Side-chain swaps in a minibinder against a Burkholderiales lysozyme

The target is a lysozyme from Burkholderiales, possibly a single domain of it: MGGGTLAHTGPCTPEELRTPVTTTQVNAQLATRVRRAEVAVRRHVSGRQLTQLQFDELVSYAYNTGNTGALAVFRSANQSDDAGVVSHMNQRVWIHPRDDNGRRLAPVRSNGLVNRRRLESAPFQPQQRAQ

The starting minibinder is: DDFDFFFNFDFDDFEGFPRNMTYEEFLKVIFPNFSDDELERLMKGLSKEDIIKLMADIAFFLYLRRRRQ

All structures and binding changes described here are computational predictions, not measurements.

The first mutant is F3W, in the binder's N-terminal loop, where F3 rests against the target's Q52 and F55. Computed against the starting design, our baseline, the swap is about flat for binding. The tryptophan lies against target N115 instead, which suggests that this end of the loop has no strongly preferred home. F3 stays.

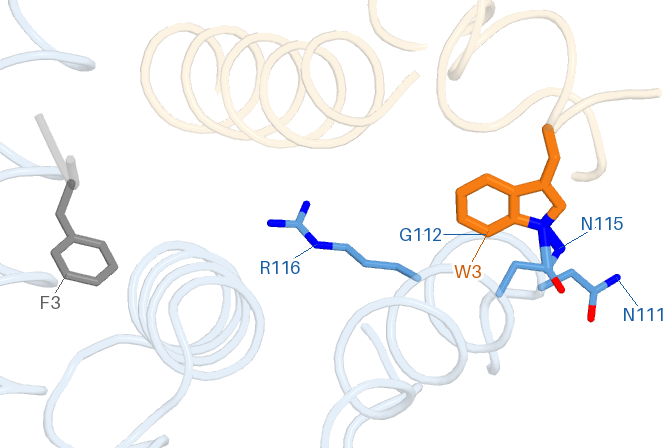
F3W near target N111, G112, N115 and R116, with the old binder laid onto the new pose, the old side chain in gray, the new one in orange and target residues in blue. Only one of the repeated predictions is pictured each time, with dashes for its possible hydrogen bonds; only those that persist from model to model count as bonds in the text.

Next come F9I, F11D, K53L and D57E together. In the binder's loop, F9 touches target L30, and F11 touches target T23 and V26. On its third helix, K53 lies against target Q29 and R33 and has a backbone hydrogen bond with Y63, while D57 touches target Y63, hydrogen-bonds to N64 and forms a salt bridge with R116. Scoring places this mutant's predicted binding below the baseline, and it is dropped. No reliable bound structure emerges. Putting a charge where F11 covered a nonpolar valine may be costly, but no single swap can be blamed.

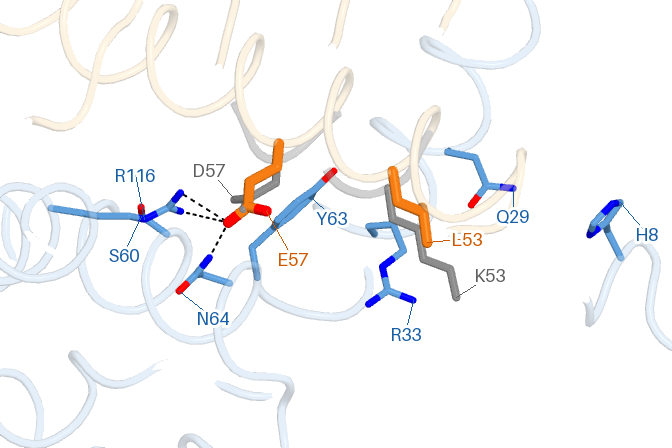
D57E and K53L, with target Q29, R33, Y63, N64 and R116.

Another mutant combines L46F, I52S, L64G and R65H. The binder's loop residue L46 shares a backbone hydrogen bond with target C12. Along the third helix, I52 meets target Q25 and Q29, L64 meets target D56, and R65 pairs with target E57. The binder bearing these swaps is predicted to stick worse than the baseline, so none is kept. Its placement is uncertain. Serine and glycine plausibly give up packing surface and helix stability, and histidine is a poor source of positive charge.

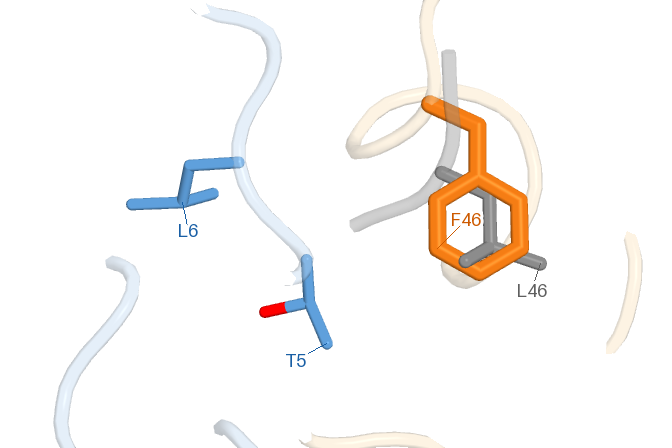
L46F, with target T5 and L6.

A56P changes an alanine in the middle of the third helix that nestles against target Q29 and L30. When you put proline there, predicted affinity falls, so A56 stays. The new contacts cannot be read with confidence. Proline lacks the backbone NH that a helix needs for hydrogen bonding, and it probably distorts this one just where it meets the target.

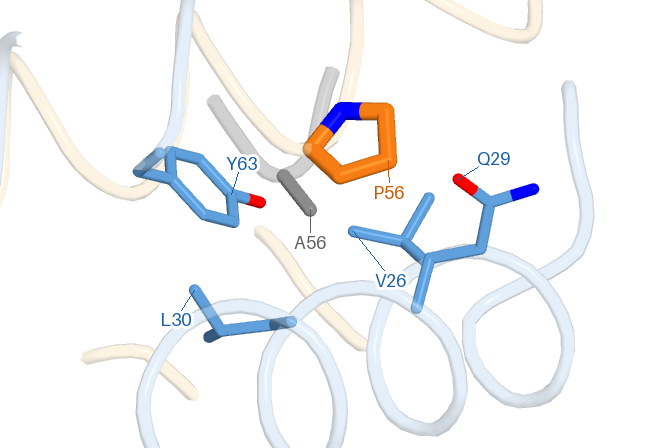
A56P, with target V26, Q29, L30 and Y63.

Now take Y23P, G45S, K53E and D57E. Y23, at the start of the binder's first helix, touches target L17, T19 and V21, with backbone hydrogen bonds to L17 and T19 and a further hydrogen bond to Q25. G45, in the second helix, has no lasting contact. K53 sits near the like charge of target R33, and D57 engages target Y63, N64 and R116. Computed against the baseline, the set is positive for binding, and all four swaps carry forward.

The binder shifts on the target. P23 lies against target E16, L17 and V21, E53 hydrogen-bonds to target Q29, E57 keeps the aspartate's partners, and S45 stays free. Binder T22, I52 and F60 gain packing, while some contacts go, including the salt bridge from binder K44 to target D100. Relieving the repulsion near target R33 is a plausible benefit, and proline suits the start of a helix much better than the middle, but the credit belongs to the group.

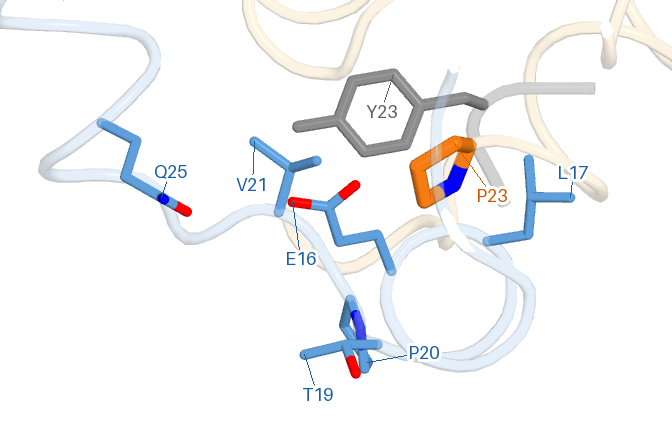
Y23P, with target E16, L17, T19, P20, V21 and Q25.

P18S and A59V alter a loop position and a third-helix position, neither in steady contact with the target. Scoring puts the pair above the baseline in predicted binding, and both are kept. V59 now reaches target L30, while S18 remains unengaged. Binder R19 also settles against target V26, and binder E53 forms a salt bridge with target R33. Valine may fill a nonpolar gap that alanine left open, although its effect cannot be separated from that of the loop swap.

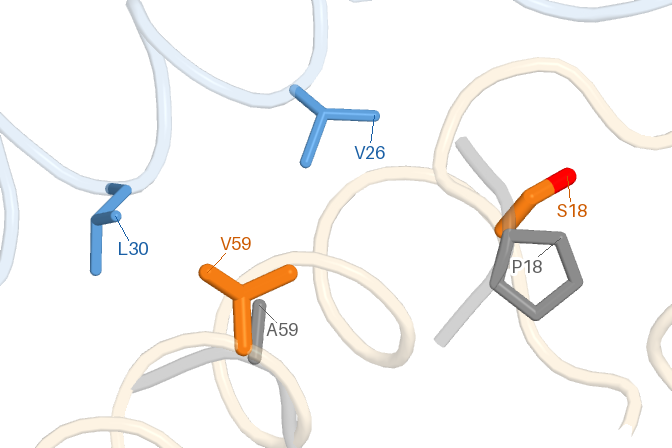
A59V and P18S, with target V26 and L30.

R68Y sits at the far end of the third helix, where the arginine touches target L53 and forms salt bridges with target D56 and E57. The binder bearing R68Y is expected to stick better than the baseline, and it takes over that role. The tyrosine lies against target L53 and D56 and hydrogen-bonds to D56. Elsewhere, binder E57 adds a backbone hydrogen bond with target Y63, and binder F61 leaves target L119. Exposed salt bridges often contribute little because water competes for the charges, so a ring that both packs and hydrogen-bonds may be the better bargain.

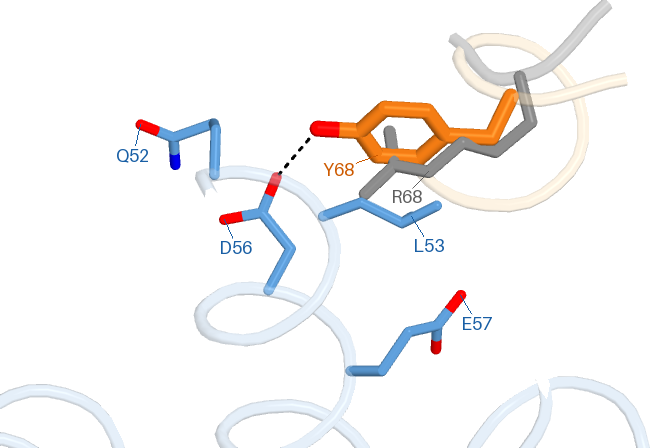
R68Y, with target Q52, L53, D56 and E57.

M43I changes a second-helix residue that leans on target L17. When you put isoleucine there, modelled affinity roughly holds, and M43 stays. I43 touches the same leucine, though a hydrogen bond from binder N8 to the backbone of target G112 disappears. Either nonpolar side chain seems able to cover this spot.

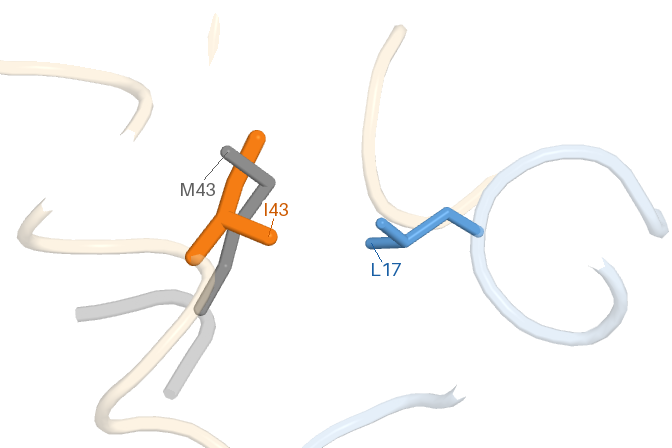
M43I, with target L17.

A56M returns to the binder alanine facing target Q29 and L30. Computed against the baseline, it is strongly negative for binding and is discarded. The binder no longer finds a well-defined position. Methionine is comfortable in helices, so the likely problem is size: the helix appears to sit too close to the target here for a long side chain.

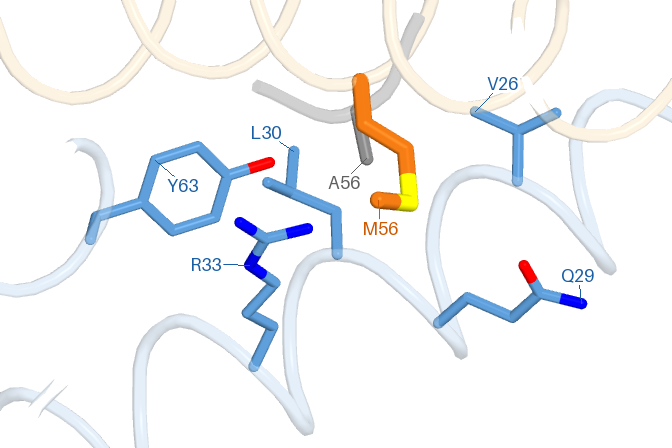
A56M, with target V26, Q29, L30, R33 and Y63.

F11Y and P32S are both loop swaps. By now binder F11 has moved to lie against target L119, while P32 has no regular partner. Scoring places the pair's predicted binding below the baseline, and the mutant is set aside. Y11 only grazes target R116, and S32 makes no steady contact. Binder E24 gains packing against target L17, but R19 loses target V26 and N27, and P23 loses target C12. Removing a proline may loosen the binder, though either swap could be responsible.

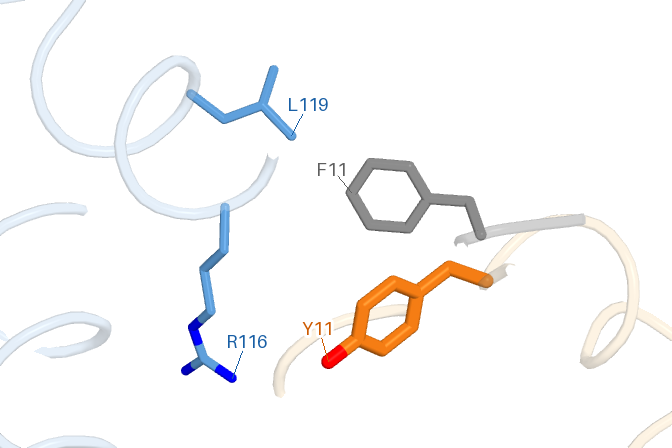
F11Y, with target R116 and L119.

The next mutant pairs F11Y with F6D. In the baseline, F11 still touches target L119, and F6, in the same loop, no longer holds on to anything. The binder bearing this pair is predicted to stick better, and both swaps carry forward. D6 touches target I95 and H96 and hydrogen-bonds to the H96 backbone. Y11 lies against target G112 and R116 and hydrogen-bonds to R116. Binder F61 regains target L119, while N8 loses its bond to target G112. Polar groups seem to give the loop specific attachment points, and the value of Y11 may depend on the swap that accompanies it.

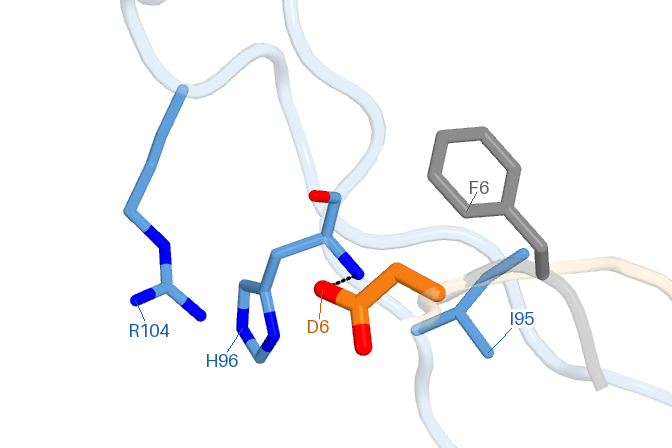
F6D, with target I95, H96 and R104.

S45R and R65K come together. S45, on the second helix, just brushes target P11, and R65, on the third, pairs with target E57 and touches L119. When you put both into the binder, predicted affinity falls, so neither stays. R45 still only brushes target P11, and K65 has no steady contact. Binder L64 and Y68 let go of target D56, while new contacts appear, including a salt bridge from binder R67 to target E57. The losses cluster near position 65, hinting that lysine cannot replace arginine's longer reach and broad charged tip, though that swap was not tested alone.

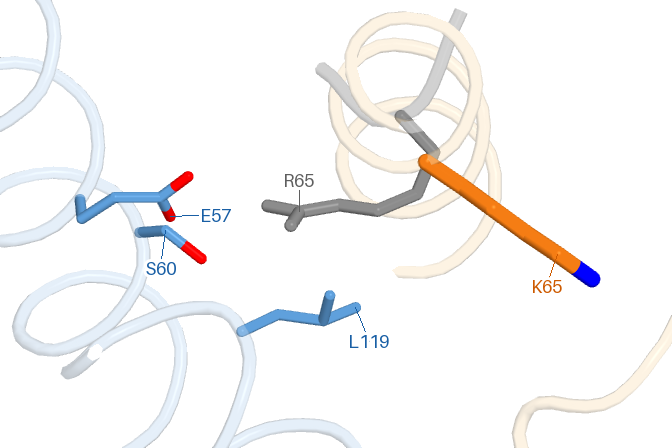
R65K, with target E57, S60 and L119.

F9I, earlier part of a group, now appears alone. At this stage the binder's F9 only skims target S110 and G112. Computed against the baseline, the swap is positive for binding and is kept. I9 skims the same residues plus target L113, so its own contacts explain little. Nearby, binder D6 trades target I95 and its hydrogen bond to H96 for a salt bridge with R98, N8 picks up target I95, and Y11 leaves target G112. The smaller side chain may let the loop settle more favorably.

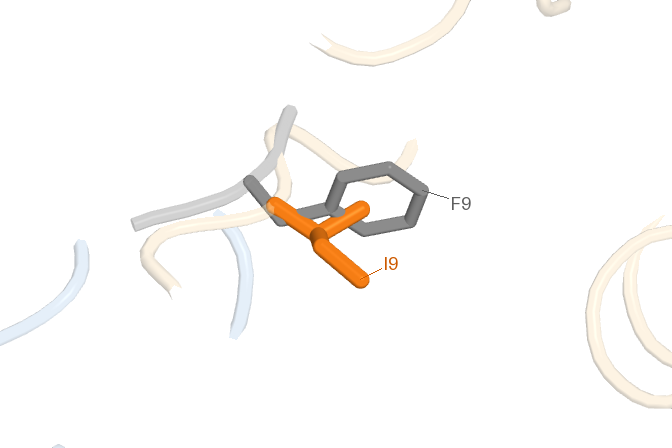
F9I, with no target residue close enough to be drawn.

M55I changes a third-helix methionine lying against target V21 and V26. The binder bearing it is predicted to stick far worse than the baseline, so M55 stays. I55 touches the same valines, but binder D6 loses target R98, and Y11 loses a hydrogen bond to target N64. The local contacts do not explain so large a drop. Perhaps isoleucine, which branches next to the backbone, cannot mold to the surface as methionine does and nudges the binder out of place.

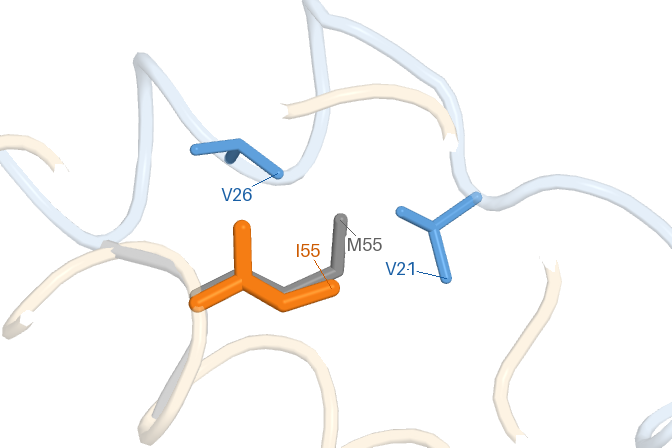
M55I, with target V21 and V26.

N8D alters a loop asparagine that touches target I95 and S110 and hydrogen-bonds to S110. When you put aspartate there, computed affinity about holds, and N8 is retained. D8 keeps those contacts, although binder D6 loses packing with target R98, as does Y11 with target L113. The two side chains are similar in shape and both accept hydrogen bonds, which may be all this site asks.

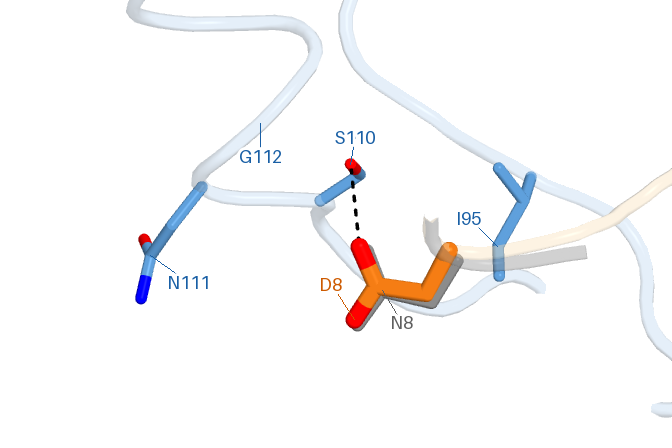
N8D, with target I95, S110, N111 and G112.

T22M sits just before the binder's first helix, where the threonine lies along target R18, T19 and P20. Scoring places its predicted binding far below the baseline, and T22 stays. M22 touches the same residues, while binder D6 loses target R98 and Y11 loses target L113. Again, the local contacts leave the drop unexplained. The neighboring binder residues M21 and E24 bond backbone to backbone with the target, and threonine may help hold that stretch in a suitable shape.

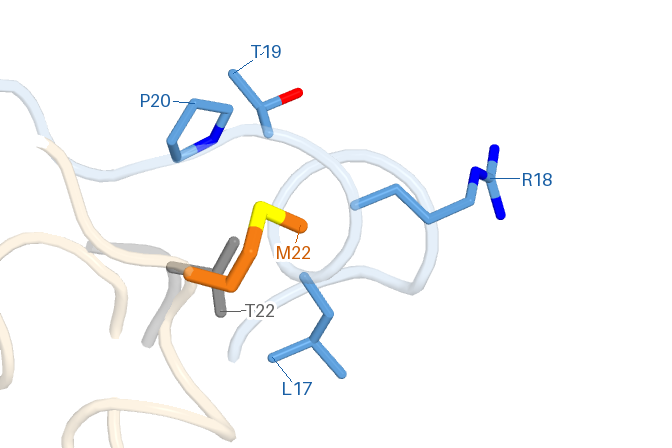
T22M, with target L17, R18, T19 and P20.

The best design overall is the baseline reached with the lone F9I swap. It carries F6D, F9I, F11Y, P18S, Y23P, G45S, K53E, D57E, A59V and R68Y, has a confidently modelled interface, and is predicted to bind far better than the starting design.

Its sequence is: DDFDFDFNIDYDDFEGFSRNMTPEEFLKVIFPNFSDDELERLMKSLSKEDIIELMAEIVFFLYLRRRYQ

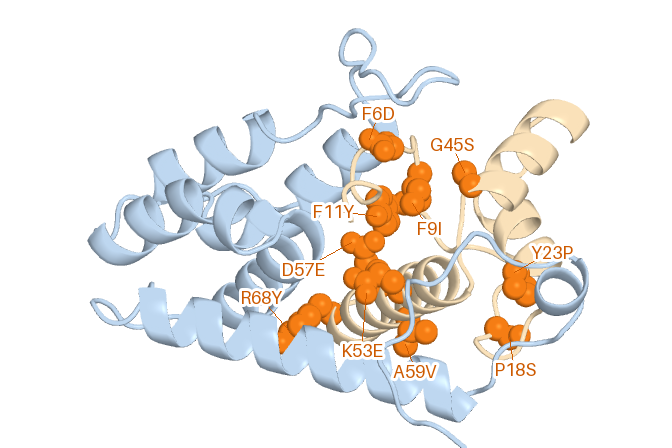
The whole final complex, with the target in pale blue, the binder in pale orange and the side chains that differ from the start as orange spheres.

For this target, the predictions favor a long helix with a closely fitted nonpolar face. On the binder, that means I52 and a flexible M55 over target V21 and V26, a small A56 against target Q29 and L30, V59 on target L30, and an aromatic F60 among target L30, V34, V59 and Y63. Complementary charges surround this face: acids at binder 53 and 57 meet target R33 and R116, and arginines at binder 65 and 67 meet target E57 and D56. At binder 68, tyrosine is favored over arginine.

Away from that helix, the predictions favor keeping the backbone hydrogen bonds from binder 21, 24 and 46 to target V21, L17 and C12, with threonine at binder 22 and a nonpolar residue at 43. Proline fits at binder 23. The N-terminal loop does best with isoleucine at 9 and polar anchors around it: D6 for target R98, asparagine or aspartate at 8 for target S110, and Y11 for target N64 and R116. The choices at binder 6, 11, 23, 53, 57 and 59 were only tested in combinations, so their individual value is less certain.

The clearest things to avoid in the binder are proline or a long side chain at 56, isoleucine at 55 and methionine at 22. Those last two show that a swap can keep its immediate neighbors on the target and still cost a great deal of predicted affinity.